Q: Which surface of the target does this minibinder cover? The target is the leucine-responsive regulatory protein from Rhodobacterales.

Target sequence: MLDVTDRRILRVFQSNPSLSMSDLAALAGTTPAVLSRRLSRLRDTYVLLGQEALIDWSSLGYSVEVSLRVALDKTQATAFEVFCAAARLVPEVTEIQSFLGRVDIRLSVIARDMAHYQSIYRNHILALPHIADIEALMHVARIKSDEVLPV

Starting binder: SKARDIFEFLIKVAREGQFELLREVAPWAQQRLKETAEDFIENWDLTPEEIEFLRQIIKKLEEILAEN

This is the structural model for those sequences.
Amino acid sequence: MLDVTDRRILRVFQSNPSLSMSDLAALAGTTPAVLSRRLSRLRDTYVLLGQEALIDWSSLGYSVEVSLRVALDKTQATAFEVFCAAARLVPEVTEIQSFLGRVDIRLSVIARDMAHYQSIYRNHILALPHIADIEALMHVARIKSDEVLPV
Amino acid sequence: SKARDIFEFLIKVAREGQFELLREVAPWAQQRLKETAEDFIENWDLTPEEIEFLRQIIKKLEEILAEN
């Protein structure tokens, strides 16, 4: 269970992942010893999953981003598992999310241009097993992208 | 991670004998799964049982791919 100190540490760490333990502890209002123990526990219990670099894909030549909303034909109990196993193999699929509702899965796809996207779609996406329906949503703009804890 | 999730899927398939699930994905995915299983054996610290399961996966995928 997360207490107030844990939540403060996570908030400070998320915004300042590159600070030293002493600087981070000062911002979190604790000591380096307490911080070290708390972070270790948070990692060991999978609350703190790690760190990732944020890279602008457009700057690397990926000008197309598409969100695919997929409904699965779930007549077989293994449909979800098999679909995800295949989808994980598509390099241009950067995210797979599952839902409870009419849409079962959302895939995030990046591509260099529309021709590249159409190739990925035709050759890899349509070949994924157990698809009942797909709706494609082309990304136009990212209005807000804030990965800071709202507390 | 993606690699860990694929590993666990393959181990489950072999452990539970659900090899027919490998036919439900397209040939390009079957080839990629075979290559991924080979990479796990070569580069991951695996138990003898895990290695045997992955070898069974590879053998089955080779059989499936050879049918086409």
């Amino acid at each position: 269970m997360l207490d107030v100190t844990d939540r403060r540490i996570l908030r400070v760490f998320q915004s300042n992942p590159s600070l030293s333990m002493s600087d981070l502890a000062a911002l979190a209002g604790t000591t380096p010893a307490v911080l070290s123990r708390r972070l270790s526990r948070l990692r060991d219990t999978y609350v703190l999953l790690g760190q990732e670099a944020l890279i602008d894909w457009s700057s690397l030549g990926y000008s197309v981003e598409v969100s695919l909303r997929v409904a699965l034909d779930k007549t077989q109990a293994t449909a979800f598992e098999v679909f995800c196993a295949a989808a994980r193999l598509v390099p241009e699929v950067t995210e797979i999310q599952s839902f409870l509702g009419r849409v079962d899965i959302r895939l995030s796809v990046i591509a260099r241009d529309m021709a590249h996207y159409q190739s990925i779609y035709r050759n890899h996406i349509l070949a994924l097993p157990h698809i009942a329906d797909i709706e494609a949503l082309m990304h136009v703009a990212r209005i807000k992208s804030d990965e800071v804890l709202p507390v | 991670s993606k690699a860990r999730d694929i590993f666990e899927f393959l181990i489950k398939v072999a452990r539970e004998g659900q090899f027919e699930l490998l036919r439900e994905v397209a040939p390009w995915a079957q080839q990629r799964l075979k290559e991924t299983a080979e990479d796990f054996i070569e580069n991951w610290d695996l138990t003898p049982e895990e290695i045997e399961f992955l070898r069974q996966i590879i053998k089955k995928l080779e059989e499936i791919l050879a049918e086409n």

A: It covers a mostly helical patch where the target's nonpolar V82, A85, A86, L89 and V90 lie beside charged E81 and R88, with H124 and H130 nearby. Every structure and outcome here is computed rather than measured. The binder has 68 residues, and all the target residues we discuss are numbered above that.

Q: What happens with D to F at position 5, F to Y at position 9 and R to H at position 32?

A: The modelled interface deteriorates sharply. In the template, meaning the best design so far, D5 forms a salt bridge with R88, F9 rests against E81 and A85, and R32 touches L89. Phenylalanine cannot keep that bridge, but the variant has no reliable placement, so its contacts are unknown.

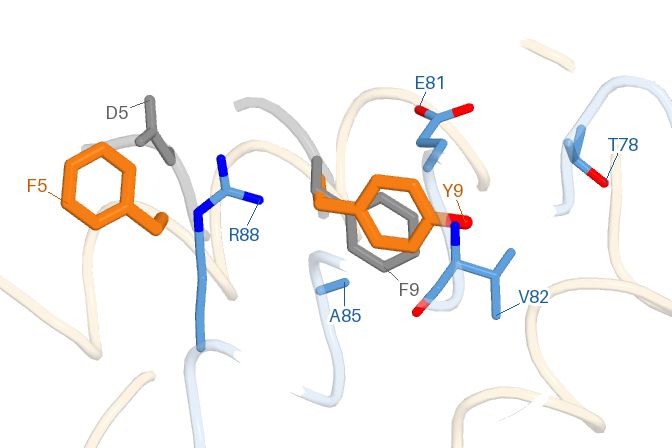
F to Y at position 9 and D to F at position 5, overlaid on the template's pose near E81, A85 and R88, with old side chains gray, new ones orange and target residues blue. The close-ups each come from a single predicted structure, whose polar contacts are dashed; only those that persist from model to model count as bonds in the text.

Q: And F to V at position 9 with E to K at position 24?

A: The pair is predicted to diminish binding greatly, leaving no trustworthy pose. Valine may be too short to span E81 and A85, while lysine reverses the charge of a side chain that hydrogen-bonds to H130.

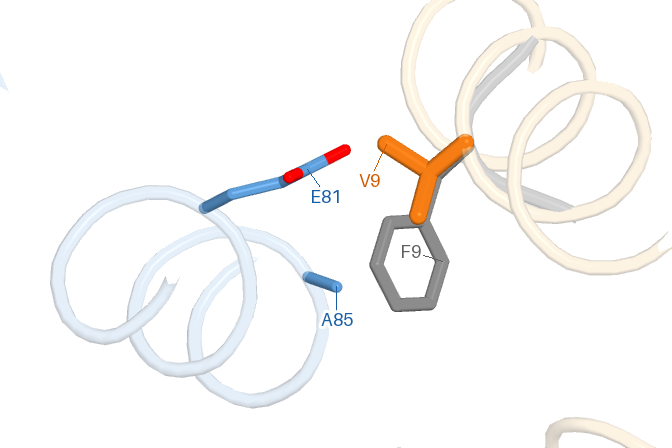
F to V at position 9, overlaid on the template's pose beside target E81 and A85.

Q: How about D to E at position 5 and K to R at position 12?

A: Although both charges are preserved, the modelled interface deteriorates badly. The salt bridges from D5 to R88 and K12 to E81 may depend on side-chain length and shape, but the new geometry is too uncertain to tell.

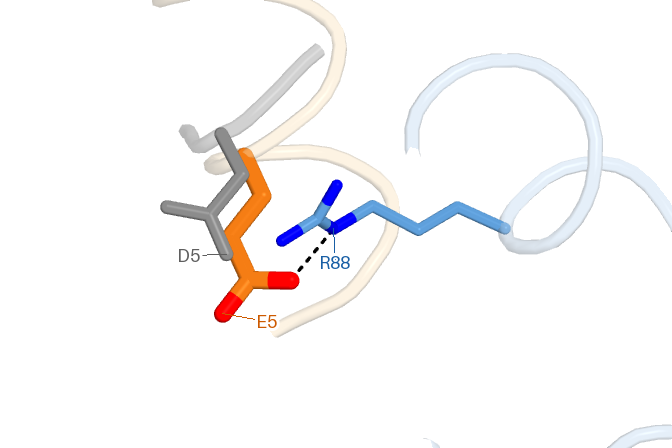
D to E at position 5, beside target R88.

Q: Suppose D to E at position 5 comes with F to E at position 9 and E to Q at position 24?

A: That is predicted to diminish binding severely. No dependable pose emerges, though replacing the F9 ring with a negative charge near E81 plausibly trades packing for repulsion.

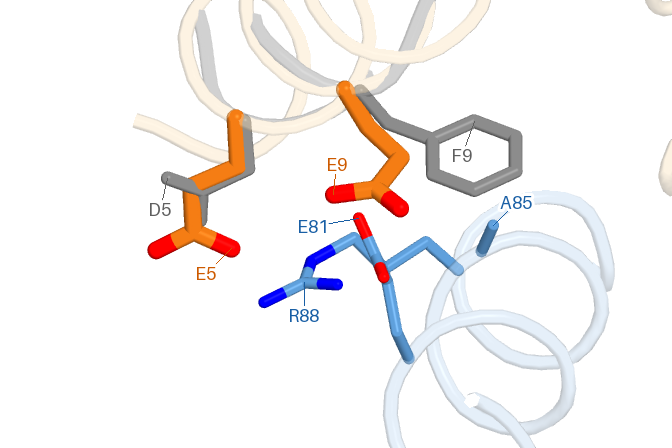
F to E at position 9 and D to E at position 5, overlaid on the template's pose near target E81, A85 and R88.

Q: What of I to A at position 6, F to W at position 9 and E to L at position 24?

A: The modelled interface deteriorates steeply, and the binder's placement becomes unclear. Alanine shortens the side chain lying against R88, tryptophan needs more room than F9, and leucine cannot hydrogen-bond to H130. Any of these could matter.

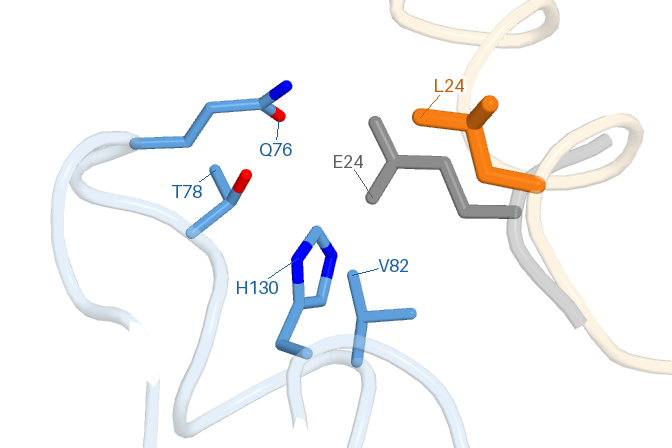
E to L at position 24, overlaid on the template's pose near target V82 and H130.

Q: And F to K at position 9, E to W at position 24 and A to Y at position 26?

A: Together they are predicted to diminish binding drastically. The F9 ring and the E24 carboxylate disappear, while a bulky tyrosine replaces a loop alanine that only grazes A127. Without a credible pose, the cause stays open.

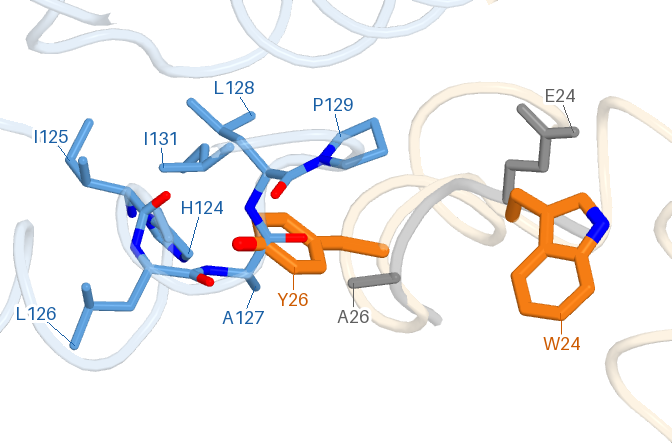
E to W at position 24 and A to Y at position 26, overlaid on the template's pose near target H124, A127 and P129.

Q: What follows from E to Y at position 24 with L to N at position 33?

A: The modelled interface deteriorates greatly, with no clear docking arrangement. L33, in the binder's third helix, leans on L89, and polar asparagine probably suits that neighbour poorly. Disturbing the hydrogen bond to H130 may also contribute.

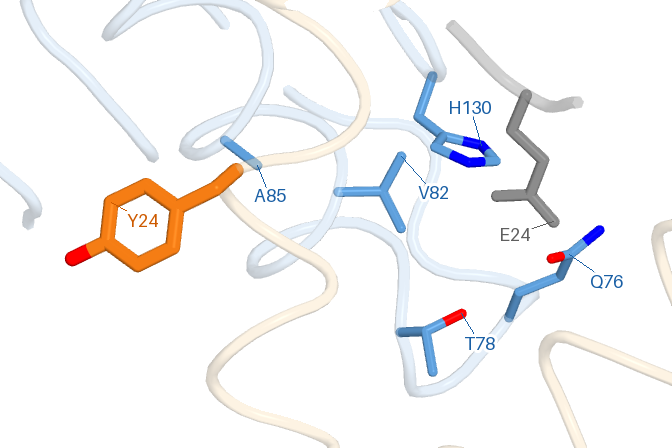
E to Y at position 24, overlaid on the template's pose near target Q76, V82 and H130.

Q: How do I to D at position 6, Q to S at position 18 and L to N at position 21 fare?

A: They are predicted to diminish binding heavily. Q18 merely brushes T78, but I6 lies against R88 and L21 covers T78 and V82. Making both polar may sacrifice that packing, though the new contacts are unresolved.

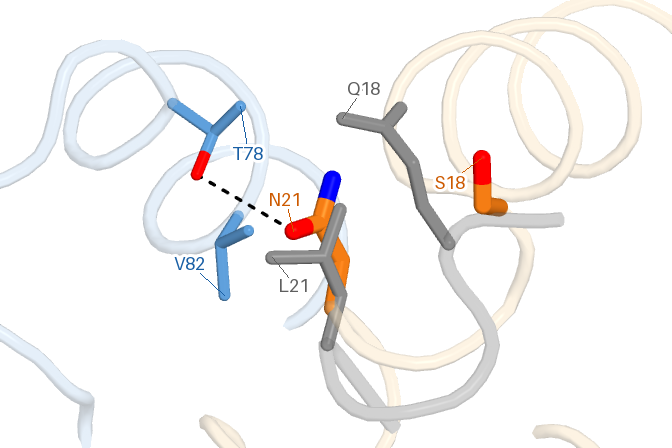
L to N at position 21 and Q to S at position 18, beside target T78 and V82.

Q: What about D to A at position 5 and E to Q at position 24?

A: Again the modelled interface deteriorates sharply, leaving the pose in doubt. Alanine cannot form the R88 salt bridge, and glutamine removes the charge facing H130, although it can still form hydrogen bonds. The starting design remains the template.

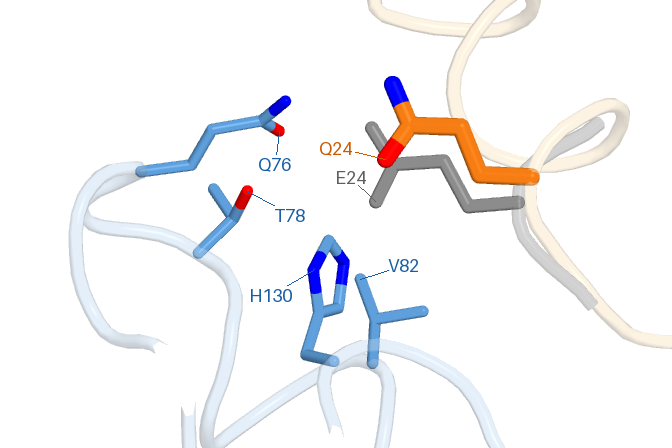
E to Q at position 24, overlaid on the template's pose near target Q76 and H130.

Q: And I to L at position 6 with V to F at position 25?

A: The modelled interface improves, and this variant becomes the template. Where V25 reaches only A86, F25 extends from its loop across V82, A85 and A86. Position 6 shifts from R88 to A85, and the binder's K2 gains a hydrogen bond to the backbone of T94. Fuller coverage of the nonpolar patch is a likely reason, though neither edit can be credited alone.

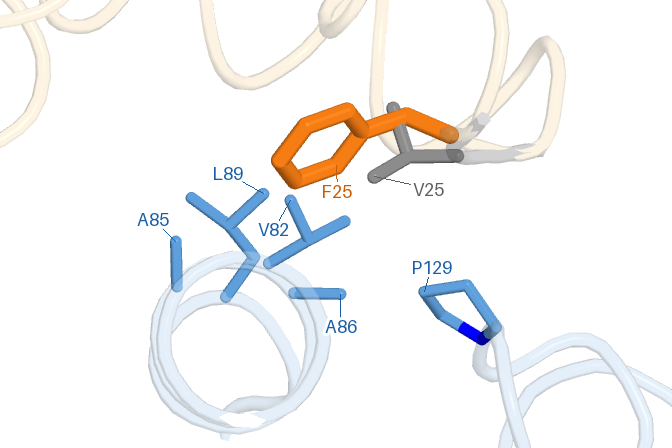
V to F at position 25, among target V82, A85 and A86.

Q: What does L to F at position 6 do?

A: It is predicted to diminish binding, so leucine stays. The ring keeps A85 and adds L89, but K2 loses its hydrogen bond and D5 its packing against R88. The extra bulk may displace the start of the binder's chain.

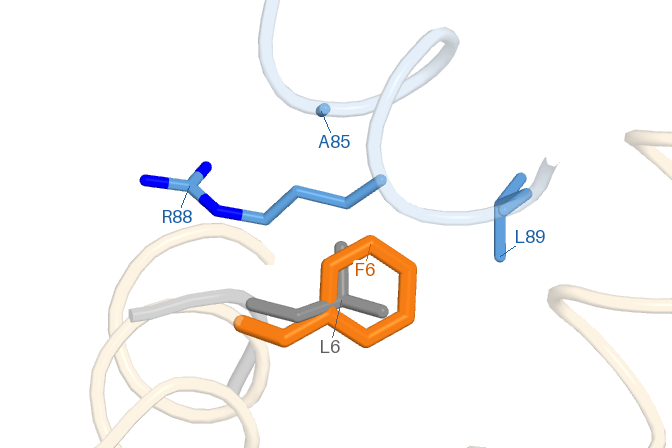
L to F at position 6, beside target A85, R88 and L89.

Q: And A to Y at position 29?

A: This edit is predicted to boost binding and joins the template. Alanine, in the third helix, scarcely reaches L89. Tyrosine nestles among A86, L89, V90, A127 and L128 and hydrogen-bonds to the backbone of H124, so its ring and hydroxyl seem to suit a nonpolar hollow with a polar edge. L6 also gains L89. These gains apparently outweigh L21 leaving V82 and W28 leaving L89 and V90.

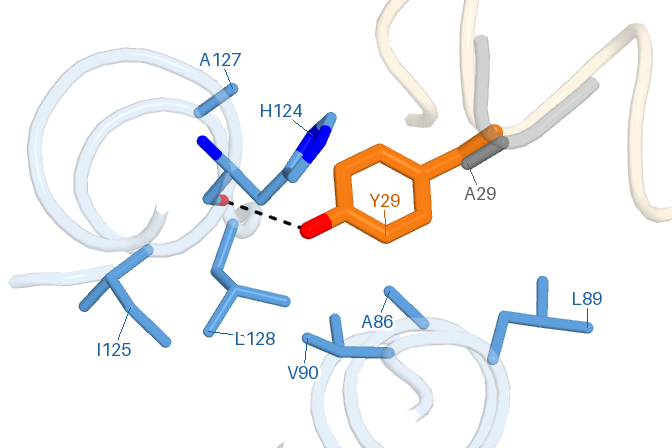
A to Y at position 29, among target A86, L89, V90, H124 and L128.

Q: What comes of L to M at position 6 and K to L at position 12?

A: The modelled interface deteriorates severely, and no placement is convincing. Leucine cannot replace the K12 salt bridge to E81, and flexible methionine may fit less snugly than L6, which now touches A85, R88 and L89.

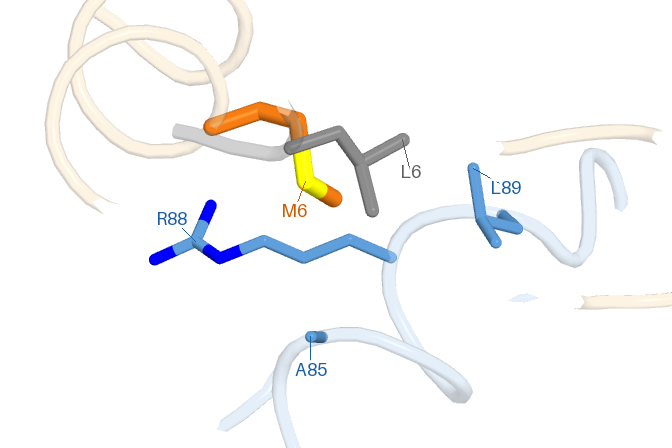
L to M at position 6, beside target A85, R88 and L89.

Q: How about E to Q at position 24 with Y to A at position 29?

A: This variant is predicted to diminish binding. Q24 keeps the H130 hydrogen bond, adds one to Q76 and touches V82, while W28 recovers L89 and V90. Yet alanine gives up the tyrosine's packing and backbone hydrogen bond. Given the earlier single edit at position 29, that is the likelier cause.

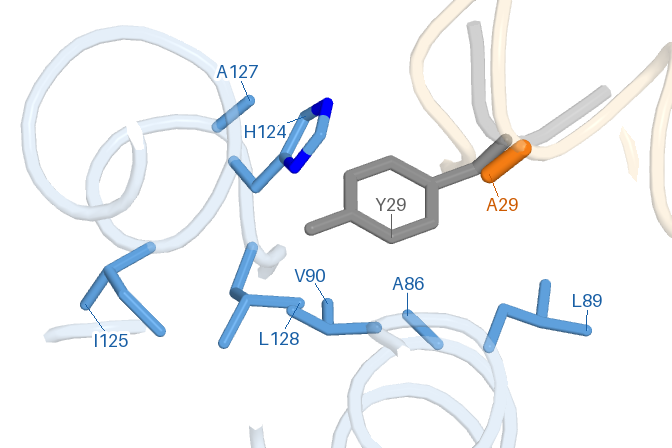
Y to A at position 29, among target A86, L89, V90 and H124.

Q: And E to I at position 24, A to F at position 26 and Y to F at position 29?

A: Here the modelled interface deteriorates drastically. The new side chains cannot hydrogen-bond to H130 or the H124 backbone, and F26 adds bulk near A127. With simultaneous edits and an unreliable pose, the value of the tyrosine's hydroxyl alone is unknown.

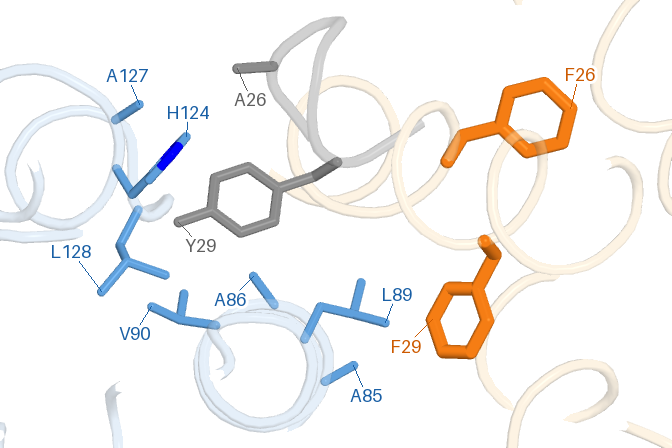
Y to F at position 29 and A to F at position 26, overlaid on the template's pose near target L89, H124 and A127.

Q: What about K to Y at position 12, L to Y at position 21 and R to F at position 32?

A: These are predicted to diminish binding greatly. In the template, K12 pairs with E81, L21 touches T78, and R32 lies along L89 and hydrogen-bonds to its backbone. The rings probably forfeit those polar links, though where they settle is uncertain.

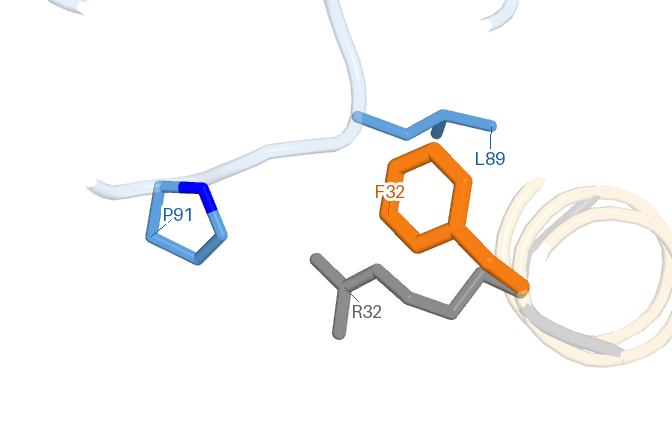
R to F at position 32, overlaid on the template's pose near target L89 and P91.

Q: And L to Y at position 6 with E to K at position 24?

A: The modelled interface deteriorates badly, with no dependable pose. Tyrosine may crowd the space around A85, R88 and L89, as phenylalanine seems to, and lysine puts the opposite charge beside H130.

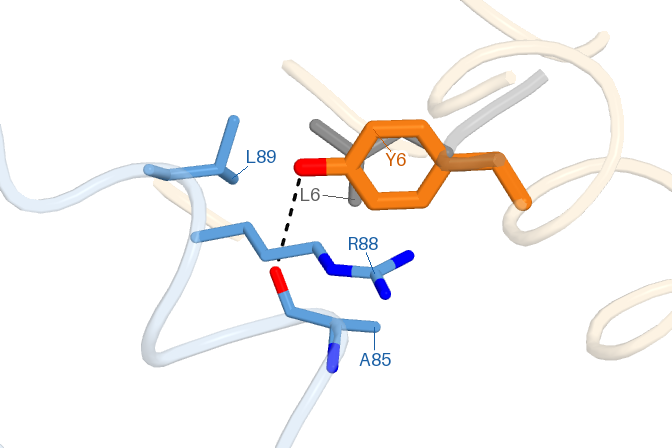
L to Y at position 6, beside target A85, R88 and L89.

Q: What happens with A to D at position 3, D to P at position 5 and Q to E at position 56?

A: The modelled interface improves, and all three edits enter the template. A3 has no lasting target contact, whereas D3 lies against R88 and takes over the salt bridge. P5 still touches R88, and proline is often well tolerated at the start of a helix. Position 56, in the fourth helix, makes no consistent contact before or after, so contacts explain no role for it. The edits' separate contributions are unknown.

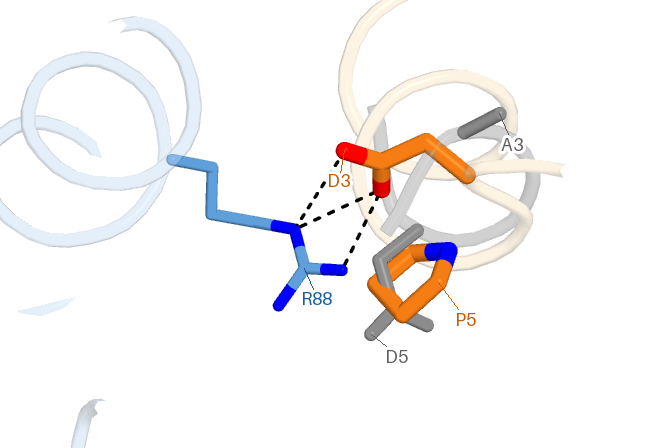
D to P at position 5 and A to D at position 3, beside target R88.

Q: And L to G at position 33?

A: That edit alone is predicted to diminish binding sharply, so L33 stays. Glycine removes the side chain resting on L89 and may loosen the third helix. The pose is too uncertain to separate those effects.

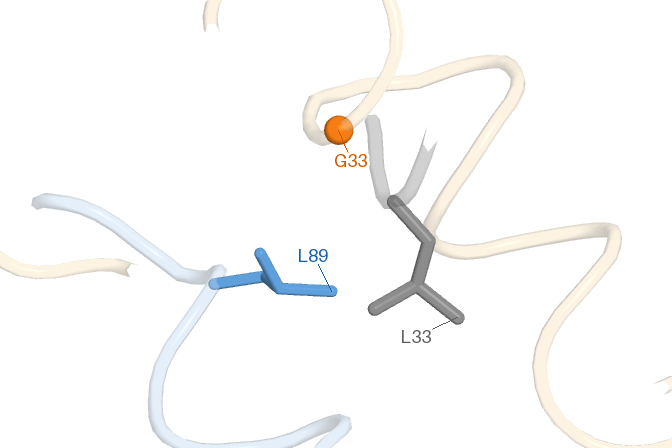
L to G at position 33, overlaid on the template's pose beside target L89.

Q: Where does that leave the design?

A: The best overall is the current template, whose modelled interface improves greatly on the start. It carries A to D at position 3, D to P at position 5, I to L at position 6, V to F at position 25, A to Y at position 29 and Q to E at position 56.

Final binder: SKDRPLFEFLIKVAREGQFELLREFAPWYQQRLKETAEDFIENWDLTPEEIEFLREIIKKLEEILAEN

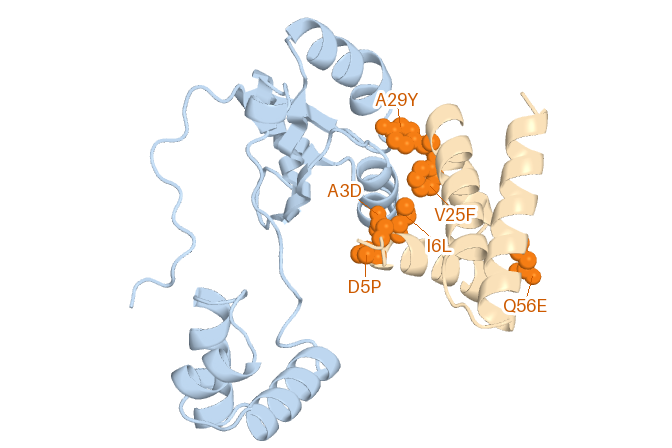
The whole final complex, with the target pale blue, the binder pale orange and side chains that differ from the start as orange spheres.

Q: What does this target want from a binder?

A: The predictions favor a nonpolar centre, with L6, F9, F25 and L33 covering the target's V82, A85, A86 and L89. Tyrosine at position 29, which also reaches the H124 backbone, is the one gain traced to a single edit. Around that centre they favor polar partners: aspartate at position 3 or 5 for R88, K12 for E81, a hydrogen-bonding side chain at position 24 for H130, and R32 for the L89 backbone.

They disfavor an aromatic ring at position 6, alanine at position 29 and glycine at position 33. Replacing F9 or leaving either salt bridge without a partner also looks risky, though that evidence comes only from combined edits.